# Nanobody recognition of a DUF1476 family protein

The surface that the nanobody covers on its target, a DUF1476 family protein from Rhodobacterales, is largely helical. It combines exposed nonpolar side chains with acidic and basic ones, and extends onto the target's C-terminal tail. All structures and effects on binding described here are computational predictions that no experiment has checked.

Target sequence: MTTFDDREAAFENKFAHDETMKFAATARACKRVALWVARCLGMGREDAENYAQNLMMDDIHEAGHSDFMARLRQDLRGRIPDADLHRKMDEELATAMDEIQSDPSLNPA

Starting nanobody: EVQLVESGGGVVQPGGSLRLSCVASRIISALLAMAWYRQTPGNQRDWLATIITGDKKYYADSVKGRFTVSRDNAKNTVYLQMNSLRPEDTALYYCRDLADLYWGQGTLVTVSS

Predicted complex (target, then binder):
């Protein structure tokens, strides 16, 4: 039996898992940004959660989240400057990536 | 706050099939990125499969071709169909909401004669 085949399979599993974790970080950040926007729009908790869920189900893909950002800008109608929206998104992406990479349930000591 | 409940585990002979279910207790989760993992004693949880929005699916090589992940958004449920089961598939199986970092409690699958 060849250890090369075992190493290749282990590499491919890690690569595939890392891709799904990158998507998870994006989804986590987008959910938080959408909830933040919903609160800026004056929505109550249940309405904010429905707003975020619908945006994420419709506008976040494996290819990215540009449609999601465009939809947020459209709904805001200038209530938040575009630069502040992008800064918030960048902050939440960095936070989400760090949280997922630091998750002790995946990396027990 | 999302609670995840796995079910469908049990004892099955080698070559058999099982279908696991993972039900989210609240509809506030979009189930955007849901994954299945398994764990044997003394080991880390091994990733098996992920399903994301748009029904894009990813599998670990060890289960590719034998396991299928799917979802039913109307029921807030993600499934893991496990075919051609082997003794080494014996483990505690977990689902996970990757975006909110929640885990279920697990359902035990035992593959033995």

Numbering is sequential along each chain and follows no antibody scheme. In the starting model, the binder's CDR1 and CDR2 lie near target F23, while CDR3 reaches target R28, K31 and D103. The framework meets the target's N-terminal helix and its tail. Each variant alters the working design, the best one so far, and is compared with it. All changes are in the binder.

## CDR3 and the adjoining loops

The first change is A99V, at an alanine that rests on target A27 and R28 and makes a backbone hydrogen bond to R28. It is predicted to boost binding, and the variant becomes the working design. Valine keeps the same contacts, so they do not explain the gain, although its branched side chain may fill the space more snugly.

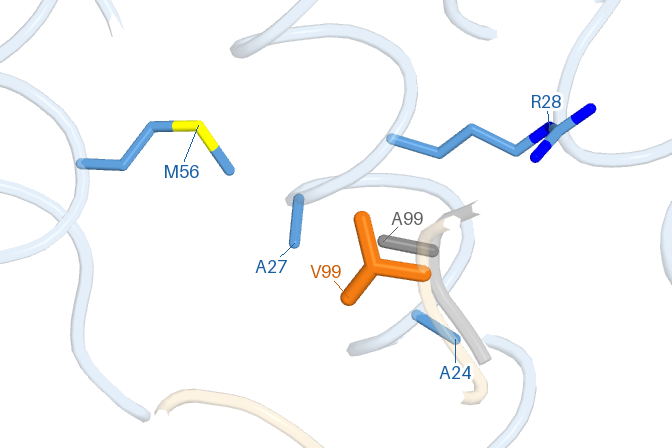
A99V is shown beside target A27 and R28, with the old side chain gray, the new one orange and the target's residues blue. Each close-up shows one of several predicted models, with close polar atoms joined by dashes; the text follows the consensus of the predictions, so the two can differ.

Y58W enlarges a CDR2 aromatic residue that lies against target A16. Predicted affinity is essentially unchanged, so tyrosine stays. Tryptophan also reaches target E19, but binder W47 loses its contact with A16, which may offset the added surface.

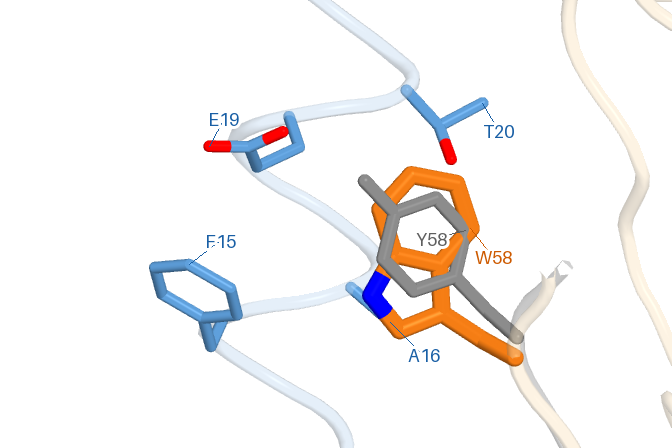
Y58W is shown near target A16, E19 and T20.

D55G+Y58N+V99A alters an aspartate with no steady partner, the tyrosine on target A16 and the valine on target A27 and R28. The modelled interaction gets much weaker, and the variant is dropped. The binder shifts, A99 no longer packs against R28, and framework contacts with target A9 and A16 disappear. Giving up valine probably accounts for part of the loss.

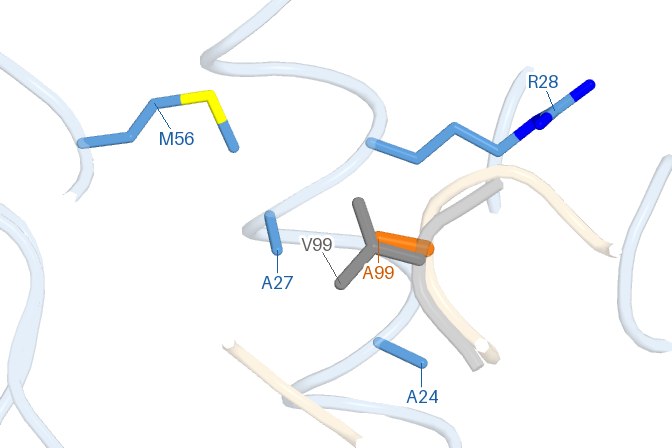
V99A is shown with target A27 and R28.

In A33L+D55E+L98Y, the original alanine touches target F23, the aspartate is free, and the leucine contacts target L106. The combination is predicted to diminish binding and is not kept. L33 and Y98 both reach target T20 and A24, E55 grazes target E62, and binder T50 loses T20. Two enlarged side chains may be crowding the same patch.

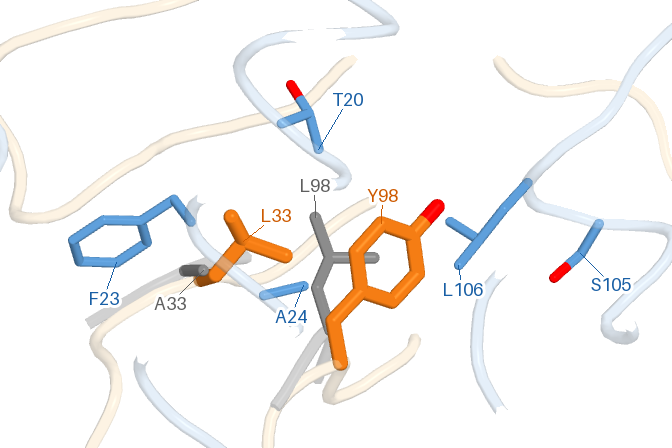
L98Y and A33L are shown around target T20, F23, A24 and L106.

I28F+I52L+D55G replaces an isoleucine that brushes target K31 and Q53, another that sits on target F23, and the unpaired aspartate. Predicted binding holds about level, leaving the working design as it is. F28 settles against Q53 and L52 adds target E62, but these contacts bring no evident net benefit.

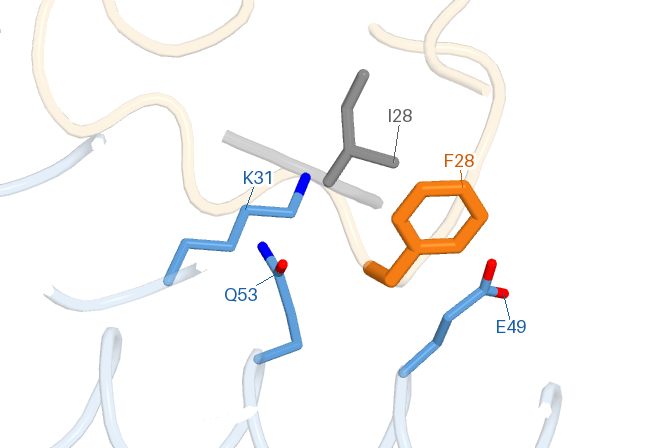
I28F is shown near target K31, E49 and Q53.

Y59H+L98F+D100T involves a tyrosine at the fringe of target N13, the leucine on target L106 and an aspartate that forms a salt bridge with target K31. Predicted affinity decreases, and the changes are discarded. F98 adds target A24, but T100 only skims R28 and K31. The missing charge pair is a plausible cause, though it is not tested alone.

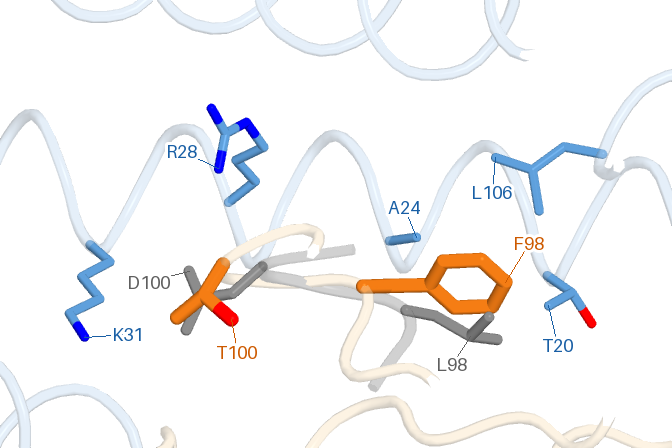
L98F and D100T are shown with target A24, R28, K31 and L106.

I52K+D55Y+R96N changes the isoleucine on target F23, the free aspartate and an arginine that pairs with target D103 and hydrogen-bonds to target S105. It is predicted to destabilize the complex severely and is set aside. K52 gains a salt bridge with target E62, and Y55 finds no partner. N96, short and neutral, loses both of the arginine's bonds, which may outweigh the new bridge.

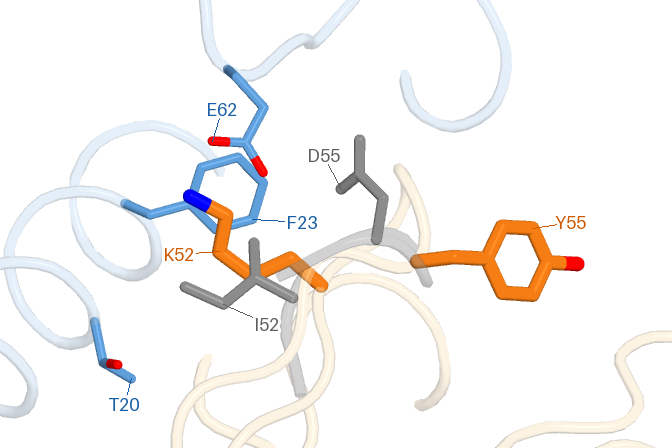
I52K and D55Y are shown near target F23 and E62.

## The CDR1 edge and the charged patches

I27K puts a positive charge in place of an isoleucine that just reaches target Q53. The modelled interaction is about as strong as before, and isoleucine is retained. Lysine makes only glancing contact with target K31 and Q53, suggesting a peripheral position.

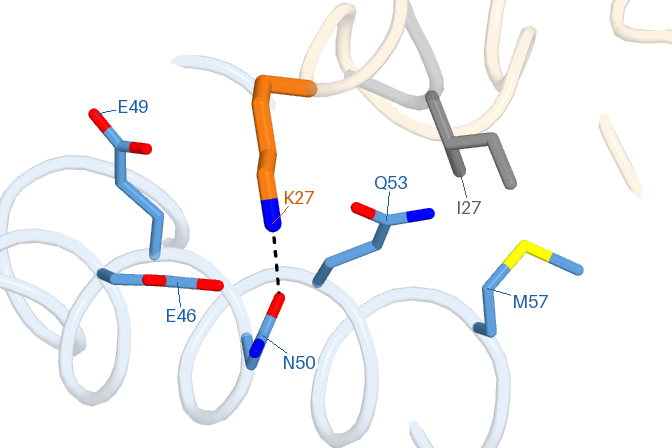
I27K is shown near target E49, N50 and Q53.

I52T+R96K+D100Y replaces the binder's contact with target F23 at position 52, its arginine bonded to target D103 and S105, and its aspartate paired with target K31. Predicted affinity decreases sharply, so none is adopted. T52 and K96 preserve their predecessors' contacts, whereas Y100 lies against K31 without a salt bridge. Binder K64 also loses its bridge to target E12. Both lost pairs may contribute.

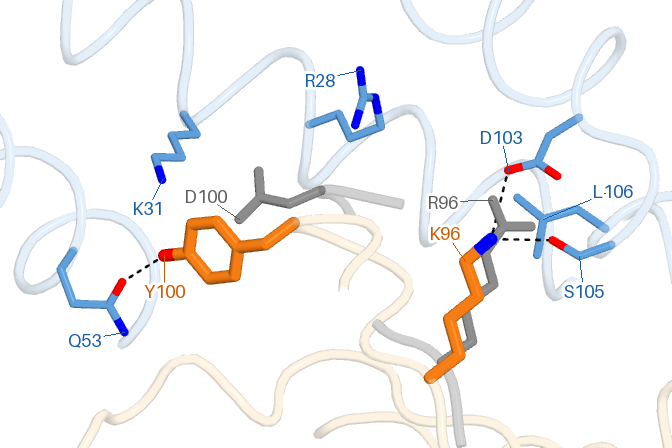
R96K and D100Y are shown with target K31, D103 and S105.

V99E introduces an acid where valine contacts target A27 and R28. This is predicted to diminish binding greatly, and valine remains. The model yields no reliable arrangement of the complex, so new contacts cannot be read. Despite the basic residues nearby, the site may be too enclosed to accommodate a carboxylate.

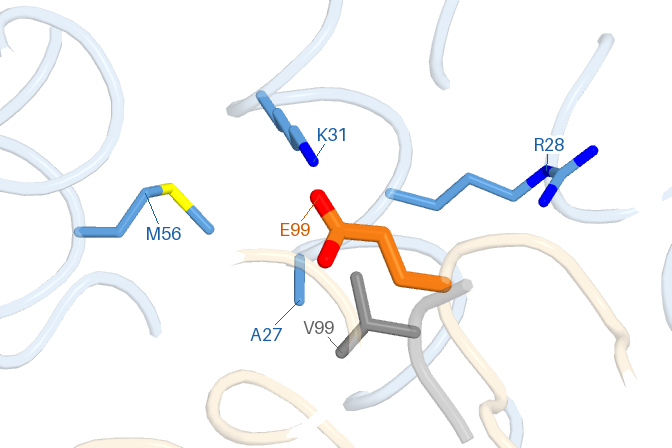
V99E is shown with target A27, R28, K31 and M56.

I27Y tries an aromatic ring in place of the isoleucine at the margin of target Q53. Predicted affinity hardly moves, and the change is not carried forward. Tyrosine merely brushes target K31, E49 and Q53. Together with the lysine result, this suggests that little depends on this side chain.

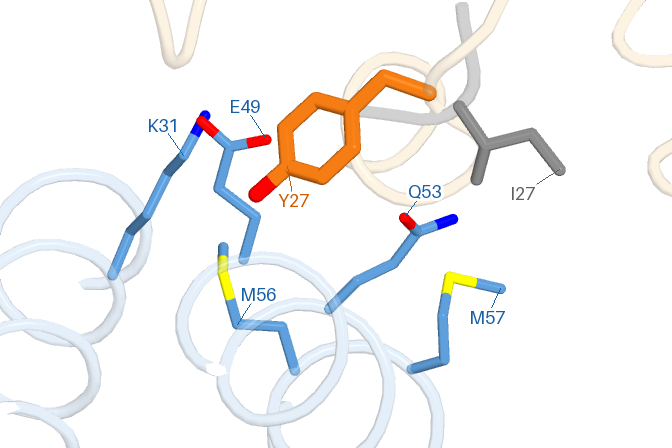
I27Y is shown near target K31, E49 and Q53.

A33W+T50Q+L101M alters residues lying on target F23, T20 and I100, respectively. The modelled interaction gets far weaker, and the variant is abandoned. Its placement on the target is too uncertain to interpret. Tryptophan could be too bulky for the space alanine occupies, but the three effects cannot be separated.

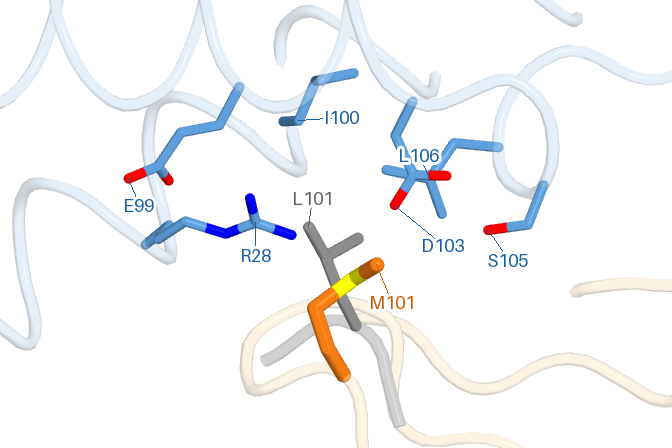
L101M is shown with target R28, E99 and I100.

## The methionine patch and its surroundings

L32I+A33V+T53I changes three residues that all touch target F23, with the leucine also contacting target M56. The set is predicted to stabilize the complex and enters the working design. I32 now lies on target M56 and M57, V33 on F23 and A24, and I53 on M57. Compact, branched nonpolar side chains seem to cover this hydrophobic surface more fully, although no single change can be credited.

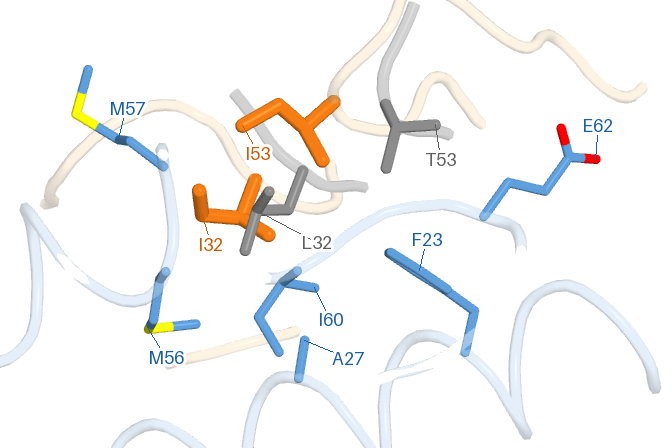
L32I and T53I are shown near target F23, M56, M57 and I60.

In I28F+D55G+Y58M, neither the isoleucine nor the aspartate has a steady partner in the current model, while the tyrosine rests on target T20. Predicted affinity increases, and all three changes are carried forward. F28 spreads across target K31, Q53, M56 and M57, M58 contacts target E19 and T20, and G55 remains free. Binder R45 also gains hydrogen bonds to the target's tail. I28F and D55G brought no gain earlier alongside I52L, so the difference may lie in the remodelled neighbors, in methionine or in keeping I52.

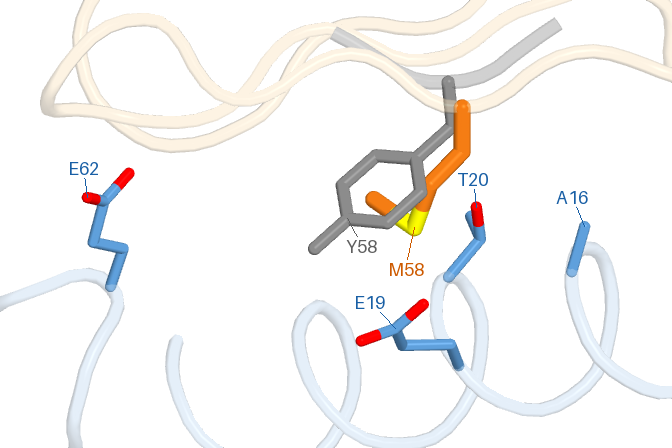
Y58M is shown with target A16, E19 and T20.

F28V+K56Q+L101D removes that broadly contacting phenylalanine, a lysine that pairs with target E19 and touches E62, and a leucine lying on target R28, E99 and I100. It is predicted to diminish binding and is rejected. The binder moves, leaving V28 with only a backbone hydrogen bond to target Q53 and Q56 with no stable contact. D101 sits close to target D103, where like charges probably repel. Any of these could contribute.

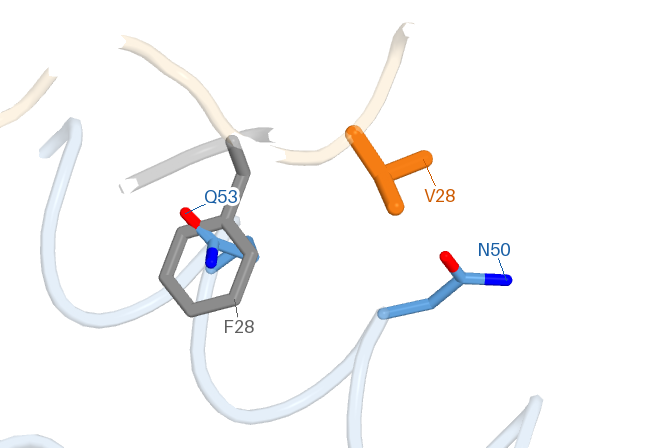
F28V is shown near target N50 and Q53, with the old binder superimposed on the new pose.

I53E makes acidic a residue that now packs against target I60. The modelled interaction gets weaker, so isoleucine stays. Glutamate still touches I60 and adds target H61, but a charge is likely a poor match for a nonpolar partner, particularly with target E62 nearby.

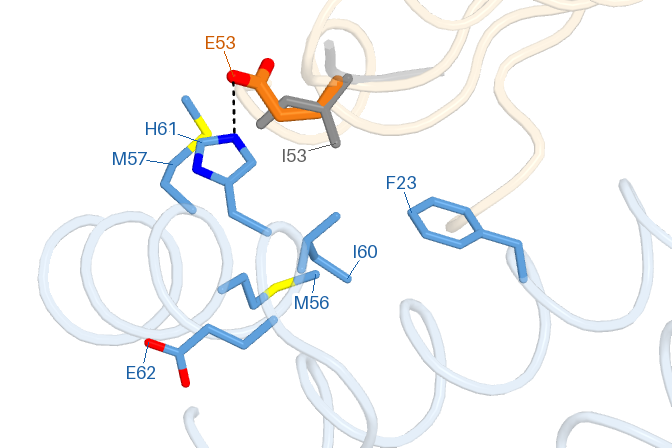
I53E is shown with target I60, H61 and E62.

A30S+I53T+M58Y changes an alanine without a regular partner, the isoleucine on target I60 and the methionine on target E19 and T20. Predicted affinity decreases, and the working design stands. S30 makes a backbone hydrogen bond to target Q53, but T53 scarcely reaches I60 and Y58 loses E19. Binder R45 also loses hydrogen bonds to the tail. The result is consistent with a benefit from I53, M58 or both.

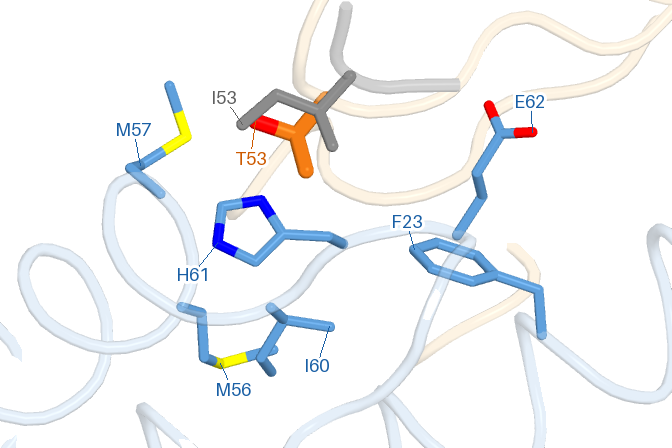
I53T is shown near target M56, M57 and I60.

## CDR3 along the R28 helix

G54P+L98M+D100A replaces a glycine at the edge of target E62, a leucine now on target A24 and the aspartate paired with target K31. The variant is predicted to destabilize the complex and goes no further. P54 grazes target H61 and M98 keeps A24, but A100 cannot form the salt bridge. Every tested replacement of D100 accompanies a predicted loss, although always with other changes.

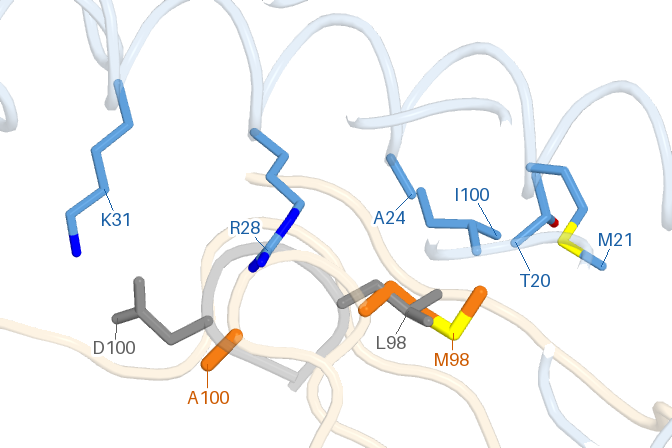
L98M and D100A are shown with target A24, R28 and K31.

L101Y enlarges the leucine that contacts target R28, E99 and I100. The modelled interaction gets markedly weaker, and leucine is kept. Tyrosine packs against R28 and hydrogen-bonds to it but leaves E99 and I100, while binder Y37 and R45 lose contacts with the tail. The ring probably fits poorly in a space that suits leucine, and one hydrogen bond does not compensate.

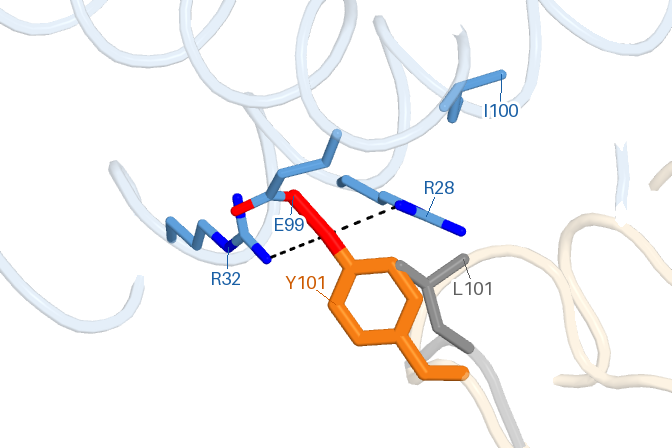
L101Y is shown with target R28, E99 and I100.

## The interface as a whole

The best design carries I28F+L32I+A33V+T53I+D55G+Y58M+A99V. Its predicted affinity is far higher than that of the starting nanobody, and its interface is modelled with confidence.

Final nanobody: EVQLVESGGGVVQPGGSLRLSCVASRIFSALIVMAWYRQTPGNQRDWLATIIIGGKKMYADSVKGRFTVSRDNAKNTVYLQMNSLRPEDTALYYCRDLVDLYWGQGTLVTVSS

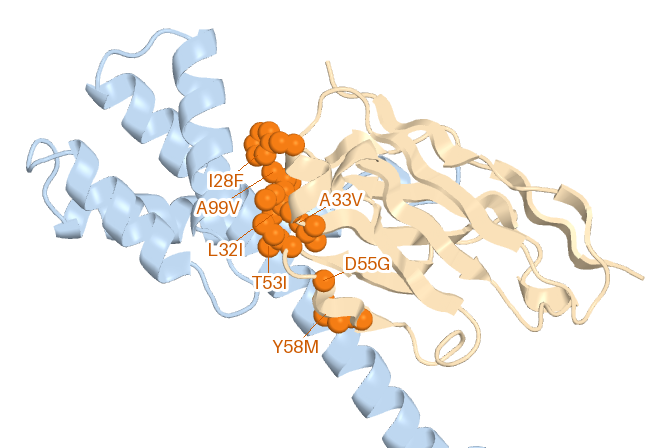
The final complex is shown with the target pale blue, the binder pale orange and the side chains that differ from the start as orange spheres.

The predictions favor nonpolar coverage of target F23, A24, M56, M57 and I60, supplied by an aromatic residue at binder position 28 and branched aliphatic residues at 32, 33, 52 and 53. Methionine at binder position 58 extends this coverage to target E19 and T20. These preferences come mostly from combined changes. Single changes give firmer support to valine at binder position 99, leucine at 101 and isoleucine over glutamate at 53.

Around this core, the models favor keeping complementary charges: binder D100 with target K31, binder R96 with target D103, and binder K56 with target E19. The framework completes the interface, with binder W47 on the N-terminal helix and Y37, R45 and W103 on the tail. Binder position 27 tolerates varied chemistry. The predictions argue against acids at binder positions 53 and 99, against tyrosine at 101 and, less directly, against large side chains at 33 and 98.